The target was the proteinase inhibitor I42 chagasin domain-containing protein from Janibacter.

Target sequence: MTLRTNVVVGVLALTLSACSSVRLGGQDPTDELPSPSEAMQQAGLELPAGATDVTITSSDLPDREHAWALAFTAPRVEAEAVCEPMGGAGRQSFVPKMHQELLGDVEAGPETRGCSASTGNGGLWGRFVLIEPGDPATVHVSLQQLTR

Starting minibinder, 72 residues: MSEKDDKMIFRKALKEVRKGKDKFKVKDSEGNEYEMSLLMMIKLGKKEFAIFKMKDANGFAQEIFVLISDIE

In silico complex, binder last:
């Protein structure tokens, strides 16, 4: 005699649908932010596959369409490779003022490496990378797009 | 280079550009020498930005955005 197998399935489906349409567990204060990988790609860079502890924040800076600060940890070889599209990493002993405004209290020193470049072409970008000593390395990225 | 060097170096660079120089050298307060040139001057409304190419003594080159009002 007969079936009692299907009642539970209907209830679970409704609850799962409701949960998937609601963002829980974190107000992203910058809901308009791209993912870290998307932000890097828009500026012609690549987030390393081995990156961990990845963060992205946005700042409201004058005359910028976008101002994104990223930080992550990556194996040293991958961290250095972030600068390849900008001609490679070198000794980076200072943070340019425009990028310091976005990066806050991030400091360069005698052992930090990185790169600084721009892109023109309808969306002018300032791009800055600071790579801390060590392996794995902490990497800081400042990406700023000027408004039209 | 320090924060005070930032203003000093780019103010000197802007002076050289206004004299019509294509490439010139500047020093920071620690005596480090840089070869510089202007890549682009950009006007956005009432604000003016410059992009400088800046090469250190080891040949490492960077492109630095500067808001002109910050150095004048």
């Amino acid at each position: 005699m007969t079936l009692r197998t299907n009642v539970v399935v209907g209830v679970l489906a409704l609850t799962l649908s409701a949960c998937s349409s609601v963002r829980l567990g974190g107000q992203d204060p910058t809901d308009e932010l791209p993912s870290p990988s998307e932000a890097m790609q828009q500026a012609g860079l690549e987030l390393p596959a081995g990156a961990t502890d990845v963060t992205i924040t946005s700042s409201d800076l004058p005359d910028r369409e976008h101002a994104w600060a990223l930080a992550f940890t990556a194996p040293r070889v991958e961290a250095e490779a972030v600068c390849e599209p900008m001609g490679g990493a070198g000794r980076q002993s200072f943070v340019p003022k425009m990028h310091q405004e976005l990066l806050g209290d991030v400091e360069a020193g005698p052992e930090t490496r990185g790169c600084s470049a721009s892109t023109g072409n309808g969306g002018l970008w300032g791009r800055f990378v600071l790579i801390e000593p060590g392996d794995p390395a902490t990497v800081h990225v400042s990406l700023q797009q000027l408004t039209r | 280079m320090s924060e005070k060097d930032d203003k000093m170096i780019f103010r000197k660079a802007l002076k050289e550009v206004r004299k019509g120089k294509d490439k010139f050298k500047v020093k920071d307060s620690e005596g480090n020498e840089y070869e510089m040139s202007l890549l682009m001057m950009i006007k956005l409304g009432k604000k003016e930005f410059a992009i400088f190419k800046m090469k250190d003594a080891n040949g490492f080159a960077q492109e630095i955005f500067v808001l002109i009002s910050d150095i004048e």

The structures and the effect of every sequence change were inferred from computer predictions, not measured.

The first mutant carried N58Y, in a binder loop where the asparagine only grazed the target's R91. It was predicted to bind worse than the starting design, which stayed the current lead. The mutant could not be placed reliably on the target, so the contacts offered no explanation, though a bulky ring may have suited this loop poorly.

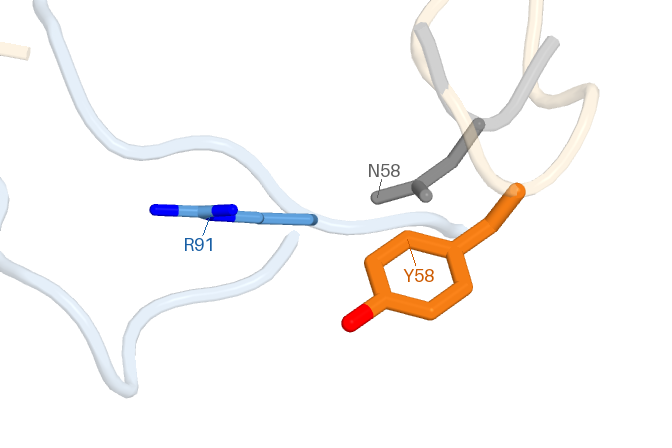
N58Y near the target's R91, with the old side chain in gray, the new one in orange and the target in blue. Throughout, dashed lines are the polar contacts of just the one model drawn; a bond that most other predictions lack is treated as absent in the text.

L39K changed a leucine on the binder's second strand that had no consistent contact with the target. This mutant was predicted to bind far more tightly and became the current lead. The lysine formed a hydrogen bond with the target's S118, suggesting that its long, amine-tipped chain supplied a polar link that leucine could not. Elsewhere, the binder's M1 gained a backbone hydrogen bond to the target's S93, while its F10 and M40 settled against the target's F94 and L124, respectively.

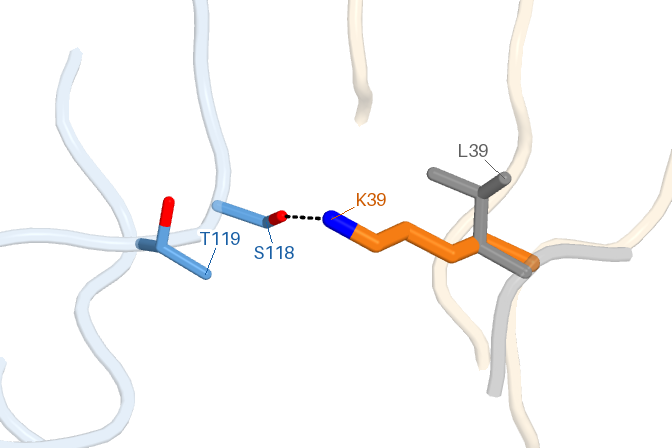
L39K beside the target's S118 and T119.

On the binder's fourth strand, E63Y replaced a glutamate that paired backbone to backbone with the target's S116, lay against A117 and S118, and hydrogen-bonded to both the backbone and side chain of S118. The substitution was expected to reduce affinity sharply. No dependable binding arrangement emerged, probably because a tyrosine ring could not reproduce the hydrogen bonds of the compact carboxylate.

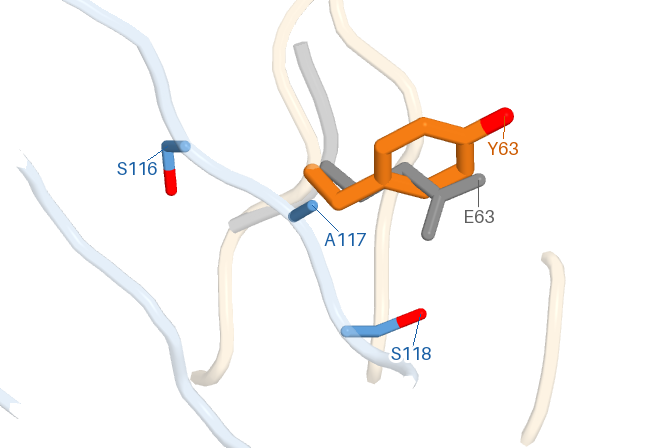
E63Y overlaid on the lead's pose, with the target's S116, A117 and S118.

D70Q removed the charge from a binder loop residue that formed a salt bridge with the target's K97 and also sat near the like-charged E101. The mutant was predicted to bind much more weakly. Its position on the target was uncertain, but the attraction to K97 seemed to have mattered more than any repulsion from E101.

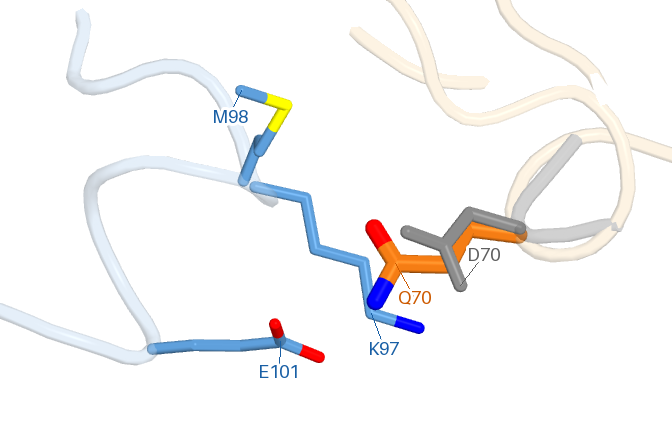
D70Q overlaid on the lead's pose, near the target's K97, M98 and E101.

Q62N shortened a fourth-strand glutamine that hydrogen-bonded to the target's Q92 and rested against S116. The result was expected to be a far weaker binder, and it had no well-defined place on the target. Asparagine keeps the amide but is one carbon shorter, so it may simply have lacked the reach to meet Q92.

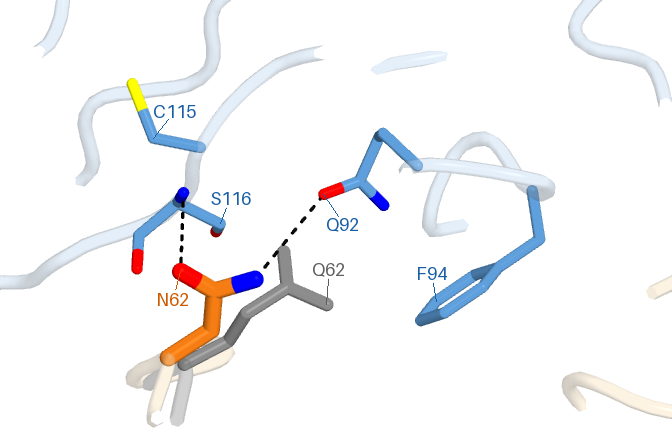
Q62N among the target's Q92, F94, C115 and S116.

With K39Q, a neutral amide replaced the binder lysine that hydrogen-bonded to the target's S118. This mutant was predicted to bind worse than the current lead. The glutamine found no lasting partner, and the binder's F10 lost its contact with the target's F94. Polarity alone was apparently not enough here, and lysine's length, its charge or both probably counted.

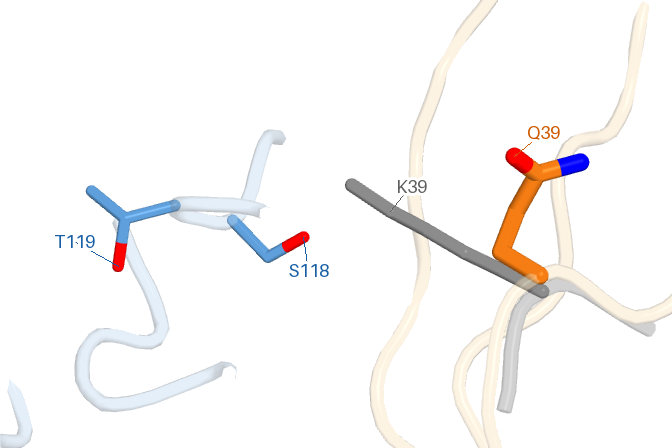
K39Q next to the target's S118 and T119.

F60A removed a fourth-strand aromatic ring that lay against A89 and G90 in a target loop. A large reduction in affinity was expected, and the modelled complex was unreliable. Alanine and glycine leave a loop's backbone accessible, so the flat ring had likely covered a surface that a lone methyl group could not.

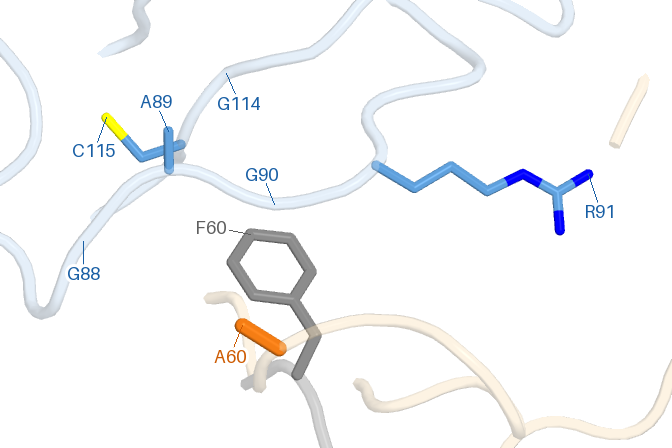
F60A by the target's loop from G88 to R91.

The next mutant combined I42V and F60Q. The binder's I42, on the second strand, touched the target's L124, while its F60 covered the target's A89 and G90. Together the substitutions were predicted to make binding far worse, and no clear docking arrangement appeared. Both took away nonpolar surface, a plausible cause, but their separate shares could not be determined.

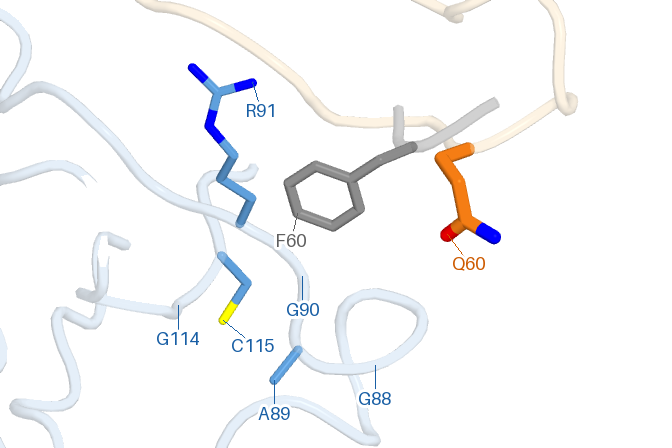
F60Q with the target's G88 to R91, G114 and C115.

I51V and F60V put valines in place of a third-strand isoleucine that touched the target's S118 and the ring that lay on the target's A89 and G90. This pair was expected to give a much weaker binder. With no trustworthy model of the complex, neither could be singled out, although both smaller side chains may have fallen short of their partners.

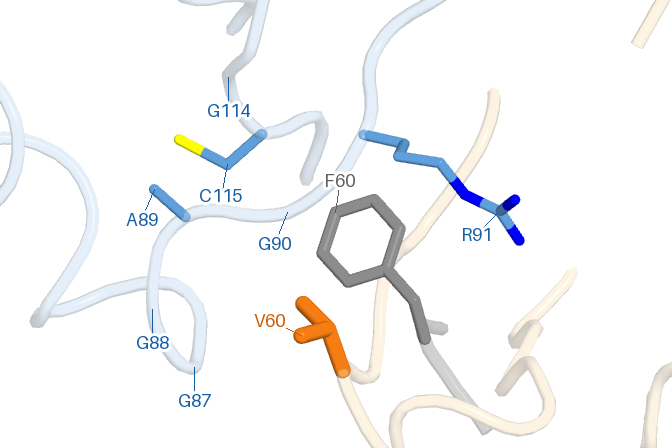
F60V with the target's G87 to R91, G114 and C115.

I64V trimmed one carbon from a fourth-strand residue nestled against the target's F94 and P96. The mutant was predicted to bind more weakly. Valine still touched both partners, but the binder's F49 lost contact with the target's L146. The smaller side chain perhaps filled the space less snugly and allowed the binder to shift.

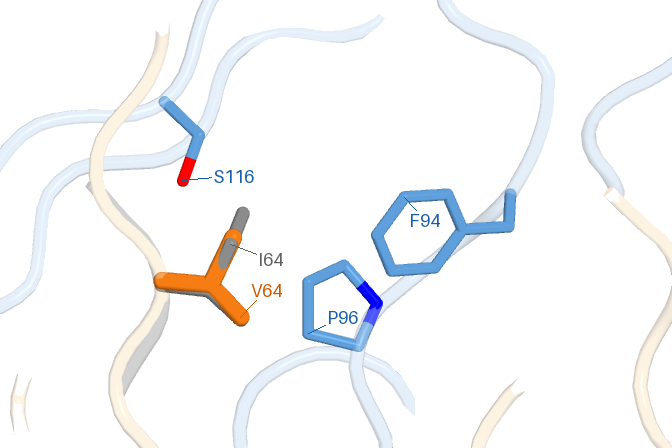
I64V facing the target's F94, P96 and S116.

F60T placed a small, polar, branched residue where the binder's ring met the target's A89 and G90. It was expected to reduce affinity greatly, and its binding geometry was unresolved. Like alanine, threonine probably offered too little flat surface to cover the loop.

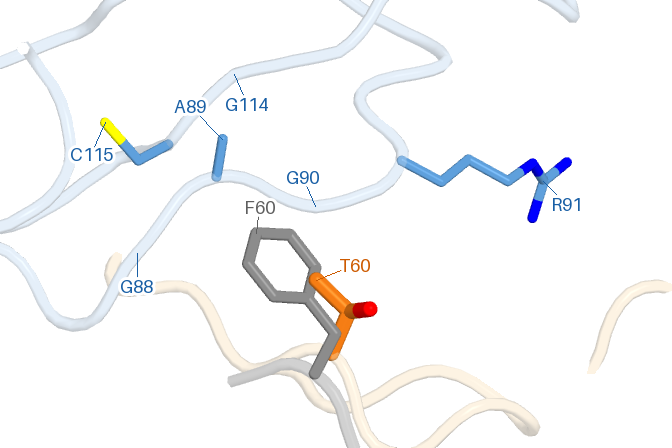
F60T alongside the target's G88 to R91, G114 and C115.

In the binder's helix, D6E lengthened an aspartate that hydrogen-bonded to the backbone of the target's K97. The mutant was predicted to bind better and became the current lead, now carrying L39K and D6E. Glutamate kept the hydrogen bond and also leaned on the target's F94 and P96, while the binder's I51 picked up a contact with the target's L124. The extra carbon likely added nonpolar contact without sacrificing the polar one.

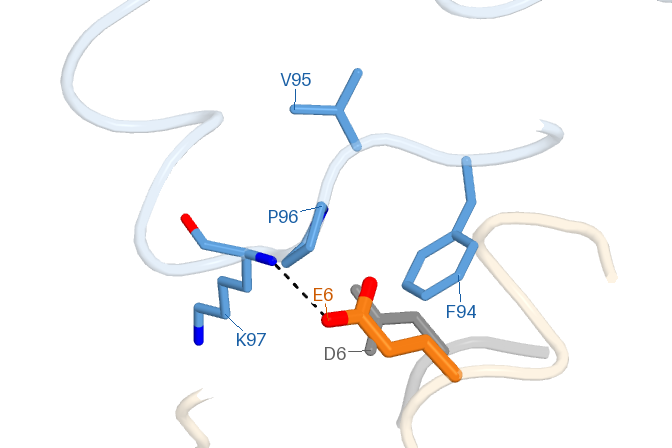
D6E near the target's F94, V95, P96 and K97.

F60R introduced a long, positively charged side chain in place of the ring, which in the current lead touched the target's A89, G90 and R91. This mutant was predicted to bind far more weakly. Arginine did touch G90, and it hydrogen-bonded to the target's Q92 and to the backbones of R91 and G114. However, it no longer lay against A89 or R91, and the binder's K47 lost its salt bridge to the target's D63. The new hydrogen bonds apparently could not repay those losses, perhaps because polar groups must shed water to form them.

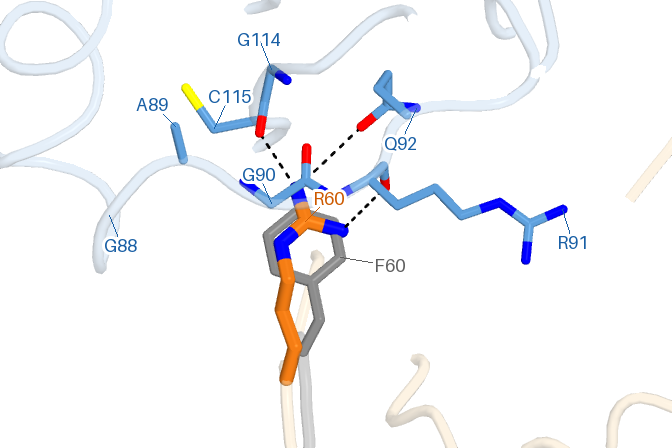
F60R amid the target's G88 to Q92, G114 and C115.

L44I and Q62N were tried together. The binder's L44, on the second strand, rested on the target's L146, and its Q62 hydrogen-bonded to the target's Q92 and touched S116. Much worse binding was predicted, with no convincing placement on the target. Q62N alone had been similarly costly in an earlier lead and could have accounted for this, leaving the effect of L44I unknown.

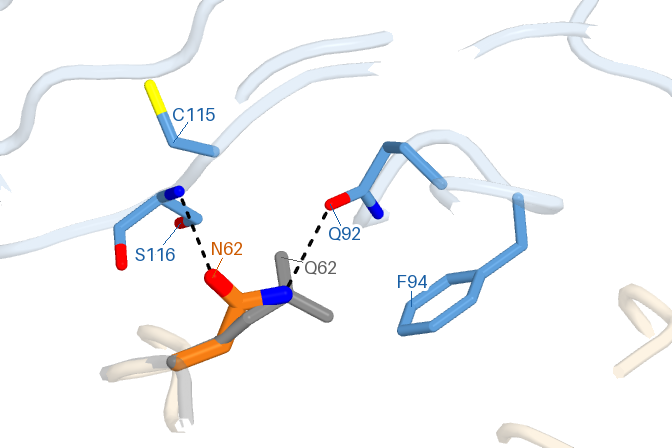
Q62N, from the pairing with L44I, near the target's Q92, F94 and S116.

Another mutant joined F60V with D70I, changing the ring on the target's A89, G90 and R91 and the aspartate salt-bridged to the target's K97. It was expected to be a far weaker binder. The complex was too uncertain to read, but losing the broad ring and losing the negative charge could each have contributed.

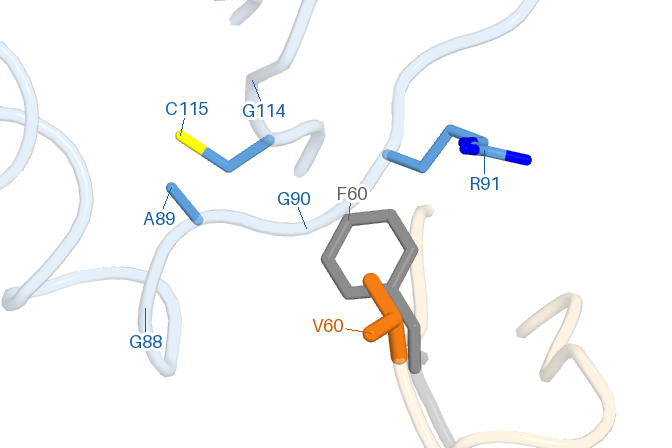
F60V overlaid on the lead's pose, by the target's G88 to R91.

K39L returned the starting leucine to the position where lysine hydrogen-bonded to the target's S118. The reversal was expected to reduce affinity relative to the current lead. Leucine again made no stable contact, and the binder's E6 came away from the target's P96, although its M54 gained a contact with the target's F94. As with glutamine, the missing bond to S118 was a likely cause.

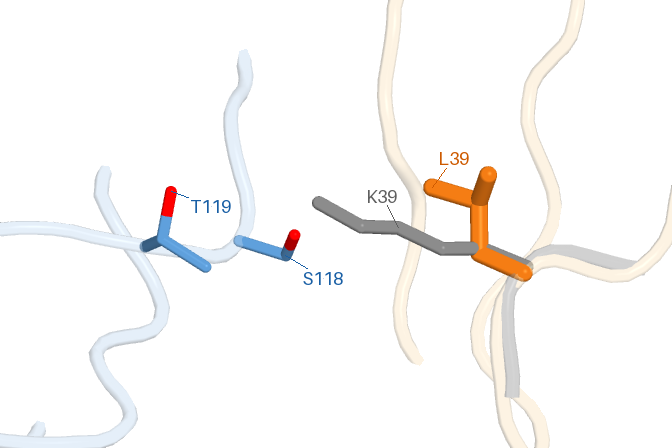
K39L close to the target's S118 and T119.

N58D and F65I altered two quite different sites. The binder's N58 sat in a loop with no regular partner, whereas its F65, on the fourth strand, touched the target's M98, S118, L124, W125, G126 and L146. The mutant was predicted to bind more tightly, and both substitutions joined the current lead. D58 just brushed the target's R91, and I65 touched only M98 and S118. The binder's M54 gained contact with the target's F94, and its M1 now bonded to the target's S93 backbone to backbone. Aspartate may have been drawn to the positive R91, or isoleucine may have let the strand settle more comfortably, but the contacts did not clearly explain the gain and neither substitution was tested alone.

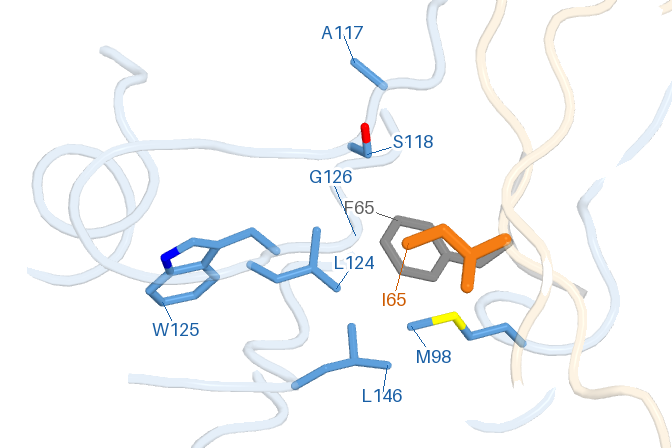
F65I with the target's M98, S118, L124, W125, G126 and L146.

F60Q and D70K replaced the ring lying on the target's A89, G90 and R91 and reversed the charge of the aspartate that touched the target's K97 near E101. The combination was predicted to bind far worse, and no reliable complex was obtained. Loss of the ring and repulsion from K97 were both plausible reasons, which this mutant could not separate.

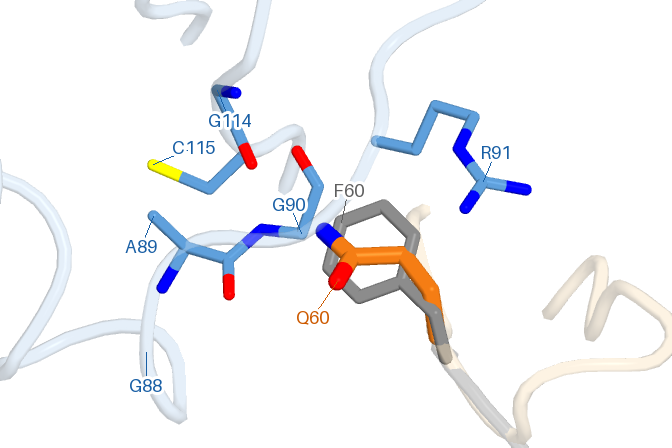
F60Q overlaid on the lead's pose, with the target's G88 to R91, G114 and C115.

The best design overall carried D6E, L39K, N58D and F65I. It had a confidently modelled interface and was predicted to bind far more tightly than the starting design.

Its sequence: MSEKDEKMIFRKALKEVRKGKDKFKVKDSEGNEYEMSLKMMIKLGKKEFAIFKMKDADGFAQEIIVLISDIE

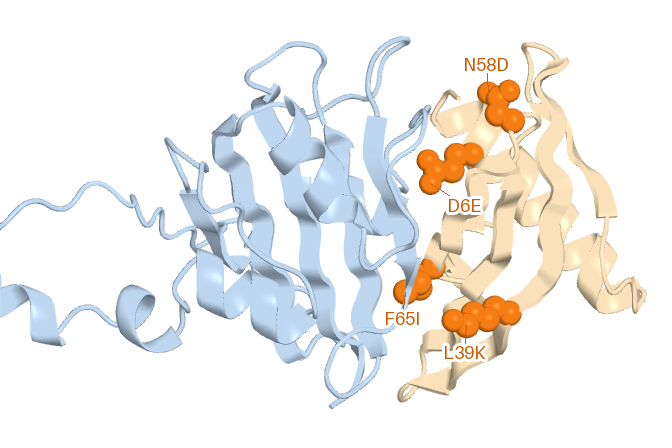
The whole final complex, with the target in pale blue, the binder in pale orange and the side chains that differ from the start as orange spheres.

The predictions favored a binder whose fourth strand paired with the target's strand at S116 and presented a particular run of side chains. That meant phenylalanine at position 60 to cover the target's A89 to R91, glutamine at 62 to reach Q92, glutamate at 63 to hydrogen-bond with S118, and isoleucine at 64 against F94 and P96. Position 65 did not need an aromatic ring, since isoleucine on the target's M98 served well, at least alongside aspartate at 58.

Around that strand, the favored binder residues were lysine at 39 for another hydrogen bond to the target's S118, glutamate at 6 to combine contact on F94 and P96 with a bond to the K97 backbone, and aspartate at 70 beside K97. Nonpolar residues completed the modelled interface, although they were not tested individually: the binder's M1, F10 and M54 gathered on the target's F94, its I42 and I51 on the target's L124, and its L44 on the target's L146.

The predictions argued against small, polar or charged replacements for the binder's F60, shorter side chains at 62 or 64, tyrosine at 58 or 63, leucine or glutamine at 39, and removing the negative charge at 70. They seemed to reward side chains of suitable length and shape more than a longer list of contacts.